This site on a metallopeptidase family protein from Bacillota poses a chemical problem: it is crowded with acidic side chains, which are costly to take out of water, yet it also offers nonpolar patches and a strand's backbone. A binder has to fit all three.

Target sequence: MGNLNEKYTIDDVHDMLEEIADTIPDVLFEDLQGGIVLIESAKMHPKSINNNLYINGEYVRNNMYNLIRIYYGSIIKTKGHLPRQQFKDKLEEVLIHEFRHHIEFKCNDFSLIKEDKEYIKKYLERYGK

Starting nanobody: EVQLVESGGGLVEAGGSLRLSCVASGLTSRIRRLAWFRQVPGQEREFVSHIQLSSGSTYYADSVKGRFTISRDNAKNAMYLQMNELKPDDTAVYYCAALTAVIIDRGGLRGPVFWGQGTQVTVSS

Folding the sequences together gives this model.
Amino acid sequence: MGNLNEKYTIDDVHDMLEEIADTIPDVLFEDLQGGIVLIESAKMHPKSINNNLYINGEYVRNNMYNLIRIYYGSIIKTKGHLPRQQFKDKLEEVLIHEFRHHIEFKCNDFSLIKEDKEYIKKYLERYGK
Amino acid sequence: EVQLVESGGGLVEAGGSLRLSCVASGLTSRIRRLAWFRQVPGQEREFVSHIQLSSGSTYYADSVKGRFTISRDNAKNAMYLQMNELKPDDTAVYYCAALTAVIIDRGGLRGPVFWGQGTQVTVSS
């Protein structure tokens, strides 16, 4: 039985991610069949030195089932100490980064028209400053 | 409490049609999508179609696009899947699902995804 008094529970993080997702245009969710999956465990980066480099998110392409994974365990270990708004800002950075991968994949698939690509690019640049 | 009840499954010859129904109750404001998934024994559940509750936008897996149509009747709290030009490969248990934008995965146990009990569709050649 771990004695983990985490400042943010997985349910707290889920609520924050839902609030963030409410701000993301519906078109960005097209072809994201698996949605956003918040995984309880942490994931270690293969190039981690002294077990201190975590993977916070990843975009997974699986033929007919694309999804974004967000690792609660990783984010809590690396950012769990932050005040709520700063923590939520980091969550948003992680999530938007993975959406960029999804959009890059879709753009190479010719499934988006030019106007949609420009709109999405402009939206994502707000988070790349 | 979210409850989903499927009906309309059965045995149909290839080329035939079926209409599945899902009656949903207890939907919270967090539910963003209603969906159909299907599962063949020994395989993971496969996405079939979903409808976004806020916009009414629909999306289909490539394998069913053009043959299946998802729709919703808000007055009856029901979602439908009209399945036309059925093929033996469409044989599966079909599940209605209610989905938030973000799904928690606790060691393979996923939520908040709310599942019906499933309805069997069998397409004979």

Residues are numbered sequentially along each chain, not by an antibody scheme. All structures and outcomes here are computed predictions, untested by experiment. Each variant edits the nanobody and is compared with the template, the best design so far.

Q: In CDR3, T100 hydrogen-bonds to target E18, and I104 rests on target I10 and H14. What does T100S+I104L do?

A: Computed binding holds about level, and the template stays. S100 keeps the hydrogen bond, while L104 touches target I10 and L38. Both edits preserve the chemistry, which probably explains the tolerance.

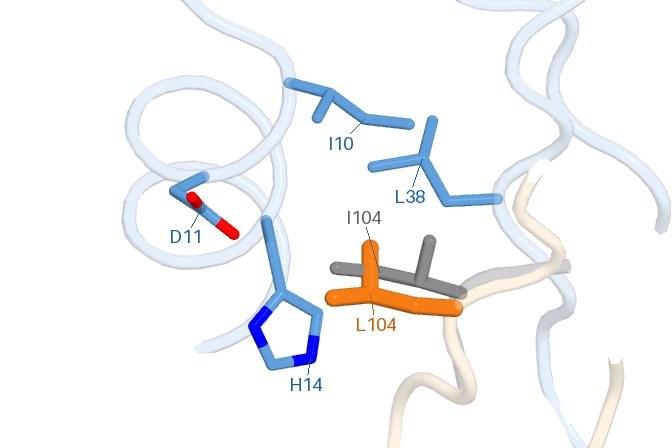
I104L near target I10, D11, H14 and L38, with the old side chain gray, the new one orange and the target blue. Dashes in these pictures mark polar contacts in a single prediction; the description keeps to bonds found in a majority of the models.

Q: S55 in CDR2 grazes target D26. D105 in CDR3 touches target V37 and I39 and pairs with the backbone of L38 and E40. What about S55I+D105N?

A: The predicted effect is neutral, so neither edit is kept. I55 reaches target E30, while N105 retains V37 and L38 but loses I39 and E40. Gains and losses may cancel.

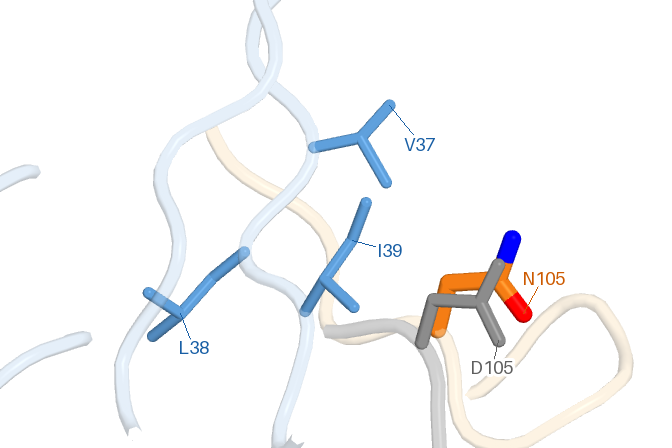
D105N beside target V37, L38 and I39.

Q: R33 in CDR1 brushes target L32, Q33 and G35. R106 in CDR3 forms a salt bridge with target D11 and touches E40. How does R33L+R106I fare?

A: Predicted affinity falls, and the template stands. L33 finds no lasting contact, and I106 keeps only target E40. Removing positive charges probably suits this acidic surface poorly.

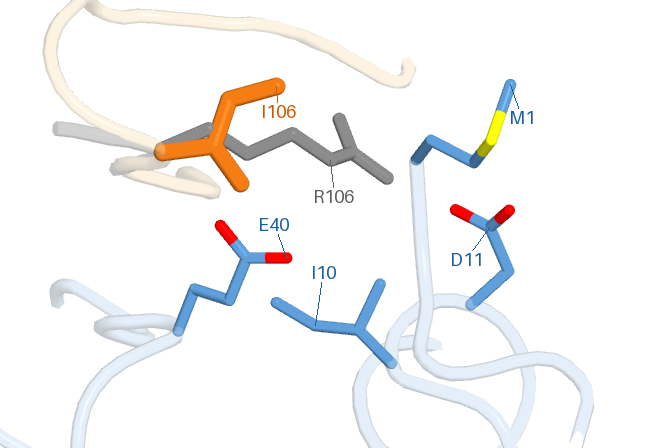
R106I with target I10, D11 and E40.

Q: Q52 in CDR2 only skims target F29. V102 in CDR3 sits among target H14, L17, E18 and I36, its backbone bonding to H14 and E18. What follows from Q52F+V102I?

A: Computed binding goes up sharply, and this variant becomes the template. F52 lies against target D26, F29 and E30, while I102 keeps valine's partners. Binder R32 gives up its salt bridge to target D22, and it and binder H50 gain hydrogen bonds to the target backbone. Fuller nonpolar packing is a likely reason, though the credit cannot be divided between the edits.

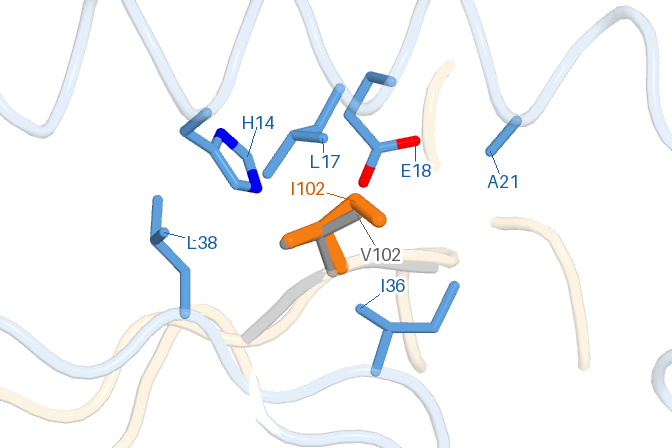
V102I among target H14, L17, E18, A21, I36 and L38.

Q: R32 in CDR1 now bonds to the backbone of target A21 and I24, forms a salt bridge with D26 and touches F29. I104 lies on target I10 and H14. What does R32I+I104Y bring?

A: The modelled interaction gets much weaker, and both edits are dropped. Y104 hydrogen-bonds to target D11 and H14, but I32 has no stable partner. Losing arginine's polar network may outweigh anything tyrosine adds.

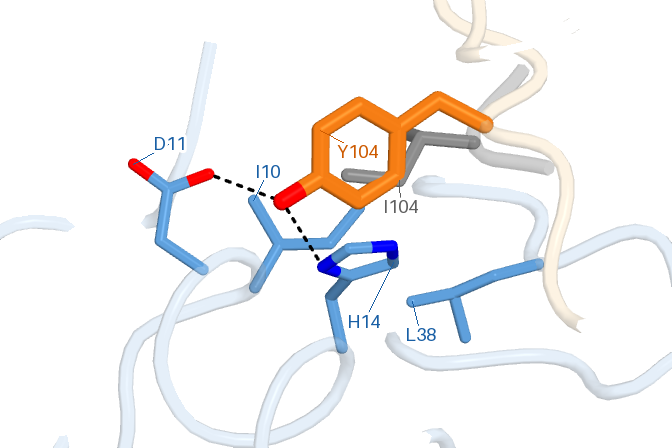
I104Y near target I10, D11, H14 and L38.

Q: With R32 holding that network and I102 seated among target H14, L17, E18 and I36, what happens in R32Y+I102P?

A: It comes out far behind in the prediction and is discarded. No reliable binding position emerges, so its contacts are unknown. Tyrosine lacks arginine's charge and proline lacks a backbone NH, and either could matter.

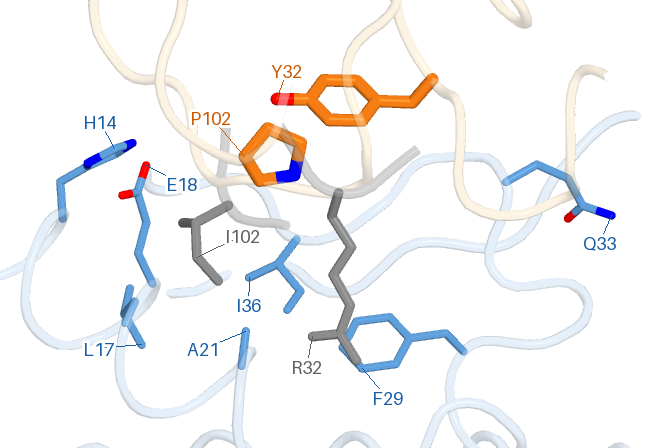
R32Y+I102P with target residues including H14, E18, A21, F29 and I36.

Q: S55 now hydrogen-bonds to target D26, and I103 in CDR3 pairs with the backbone of target I36 and L38. What is the effect of S55G+I103T?

A: Predicted affinity falls steeply, leaving the template in place. T103 keeps the pairing, but G55 loses target D26, and other CDR2 bonds to target E30 disappear. Glycine may loosen that loop, although threonine could share the blame.

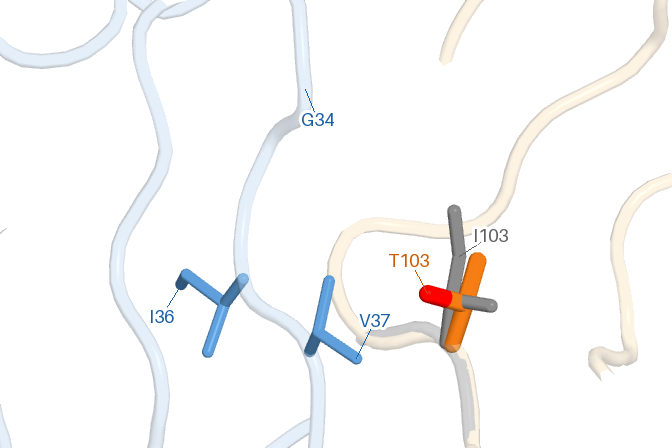
I103T beside target G34, I36 and V37.

Q: F52 covers target D26, F29 and E30, and I103 runs along the target strand. How does F52S+I103T compare?

A: Computed binding goes down a long way, and the template is retained. S52 makes no steady contact, probably being too small to replace the ring. T103 again keeps its backbone bonds, but since it appears in both losing variants, it may carry a cost of its own.

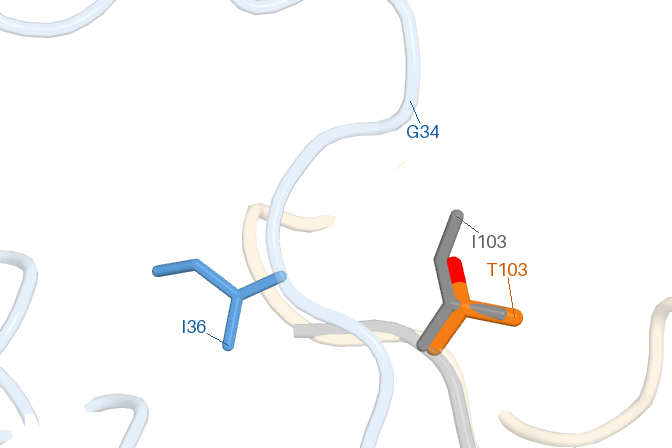
I103T next to target G34 and I36.

Q: R32 links target A21, I24, D26 and F29, while T58 in CDR2 hardly reaches target E30. What comes of R32H+T58N?

A: The predicted effect is negative, so the template is unchanged. H32 keeps only target F29, and N58 has no regular partner. Histidine, shorter and mostly neutral, seems unable to supply arginine's bonds.

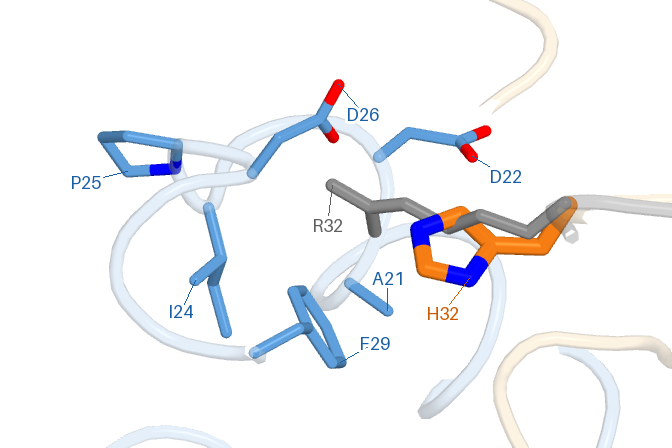
R32H near target A21, I24, D26 and F29.

Q: F52 rests on target D26, F29 and E30, whereas L109 in CDR3 has no persistent target contact. What does F52E+L109N do?

A: The modelled interaction gets far weaker, and neither edit survives. Neither new residue holds on to the target, and binder R30, R32 and H50 lose bonds. Glutamate probably both forfeits the ring's packing and repels the nearby acids.

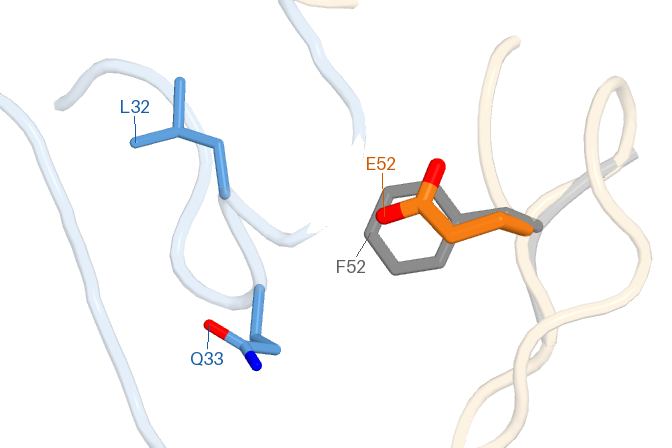
F52E with target L32 and Q33, the old binder overlaid on the new pose.

Q: I102 nestles against target H14, L17, E18 and I36. D105 pairs with target L38 and E40 and touches I39. What about I102M+D105W?

A: Predicted affinity falls heavily, and the template remains. M102 keeps the packing partners but loses its backbone bonds to target H14 and E18. W105 touches target V37 and keeps L38, but releases I39 and E40. The longer side chains may push CDR3 out of position.

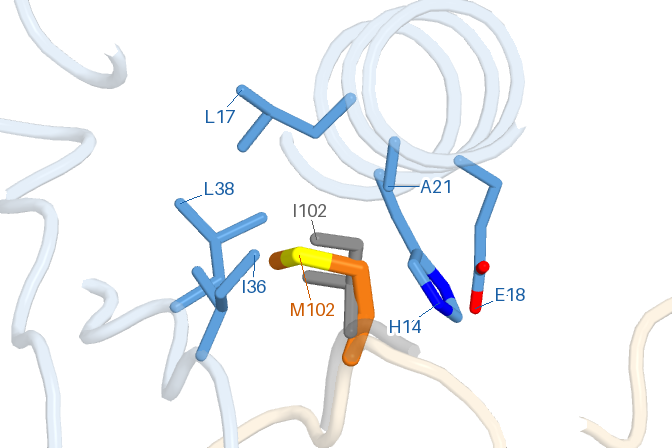
I102M among target H14, L17, E18, A21, I36 and L38.

Q: S57 in CDR2 hydrogen-bonds to target E30, and P112 in CDR3 makes glancing contact with target H14. How does S57R+P112R fare?

A: It comes out ahead in the prediction and becomes the template. R57 forms salt bridges with target E30 and D116 and lies on D26 and V27. R112 bridges to target D11 and rests on H14. Binder R30 also switches from target D15 to D22. Charge matching probably helps, though neither arginine is tested alone.

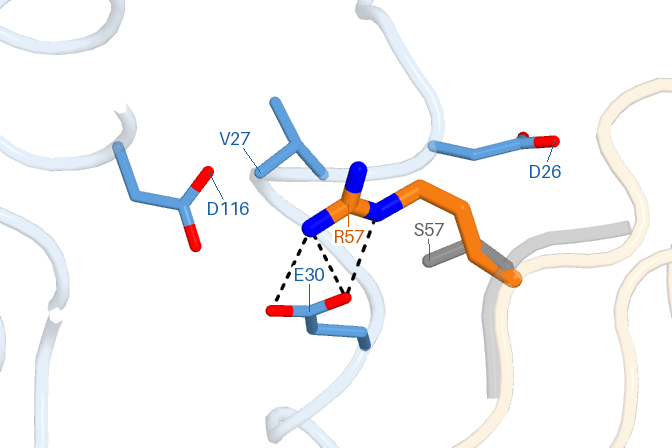
S57R with target D26, V27, E30 and D116.

Q: R33 now bonds to the backbone of target Q33, and Y59 in CDR2 covers target E30, D31 and Q33. What follows from R33T+Y59H?

A: Computed binding goes down substantially, so the edits are set aside. T33 loses touch, H59 offers just a hydrogen bond to target D31, and binder H50 and F52 let go of target E30. The shorter side chains may leave this loop undersupported.

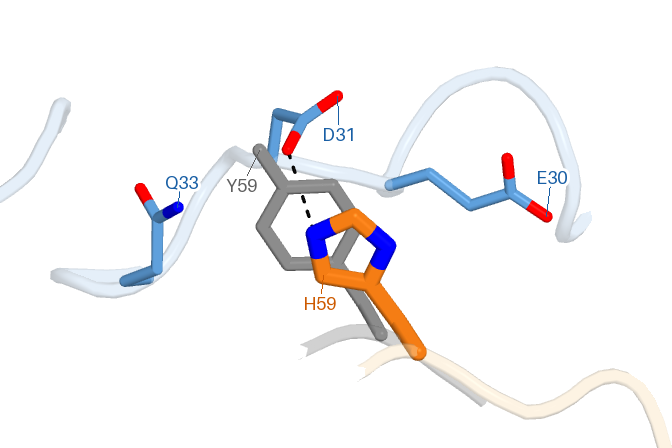
Y59H beside target E30, D31 and Q33.

Q: I102 fills the space by target L17 and I36, and I103 pairs with target I36 and L38. What is the effect of I102N+I103M?

A: The predicted effect is strongly negative, and the template stays. The binder cannot be placed with confidence, so any explanation is tentative. Asparagine may be too polar for this spot, and methionine favors a strand less than isoleucine does.

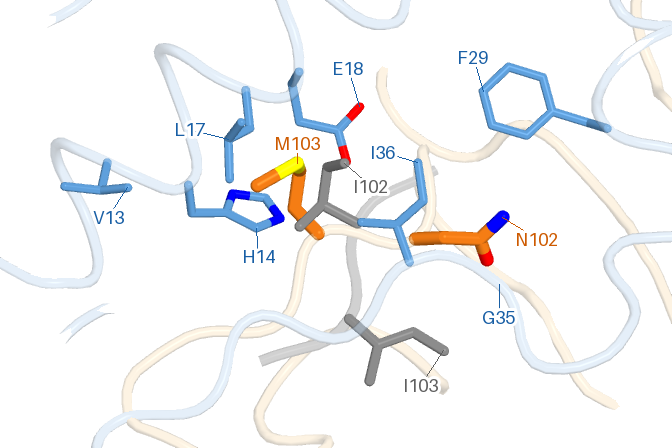
I102N+I103M overlaid on the earlier design's pose, near target H14, L17, E18 and I36.

Q: R57 bridges to target E30 and D116, while D105 bonds to the backbone of target L38 and E40 and touches I39. What does R57S+D105E bring?

A: The modelled interaction gets much weaker, and the variant is dropped. S57 loses the salt bridges and scarcely reaches target E30. E105 keeps the backbone bonds but trades target I39 for V37. The lost positive charge is a plausible cause, though glutamate may contribute.

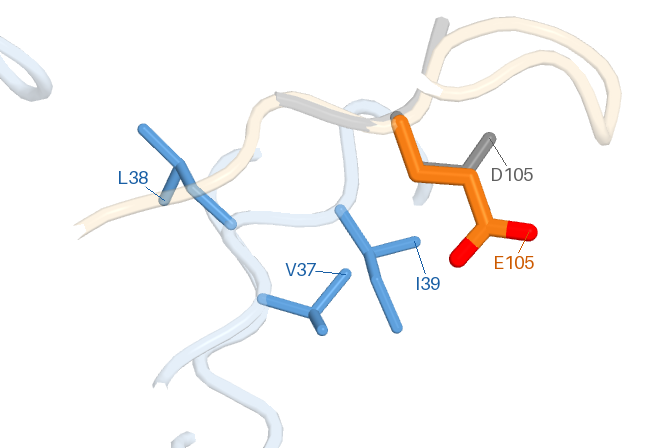
D105E beside target V37, L38 and I39.

The best design overall carries Q52F+S57R+V102I+P112R. Its complex is confidently modelled, and it comes out far ahead of the start in the prediction.

Final nanobody: EVQLVESGGGLVEAGGSLRLSCVASGLTSRIRRLAWFRQVPGQEREFVSHIFLSSGRTYYADSVKGRFTISRDNAKNAMYLQMNELKPDDTAVYYCAALTAIIIDRGGLRGRVFWGQGTQVTVSS

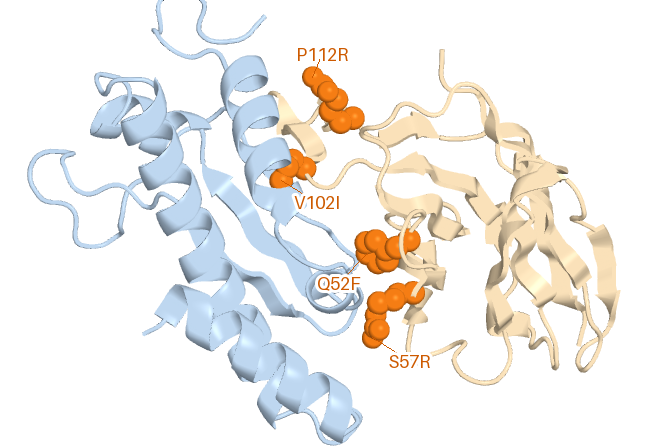
The final complex, with the target pale blue, the binder pale orange and the changed side chains as orange spheres.

The predictions favor a binder with nonpolar anchors surrounded by positive charge, bearing in mind that every edit is tested with a partner. In CDR3, they favor isoleucine at 102 against target L17 and I36, isoleucine at 103 and backbone pairing from 103 and 105 along the target strand, and an aliphatic residue at 104. In CDR2, they favor aromatic rings at 52 and 59 over the target's F29 to Q33 stretch, with S55 bonding to target D26.

Arginines suit the rest: R32 reaches target D26 and nearby backbone, R33 the backbone of target Q33, R57 target E30 and D116, and R106 and R112 target D11. The predictions argue against removing these arginines, putting small or acidic residues at 52, placing proline, asparagine or methionine at 102, and lengthening the side chain at 105.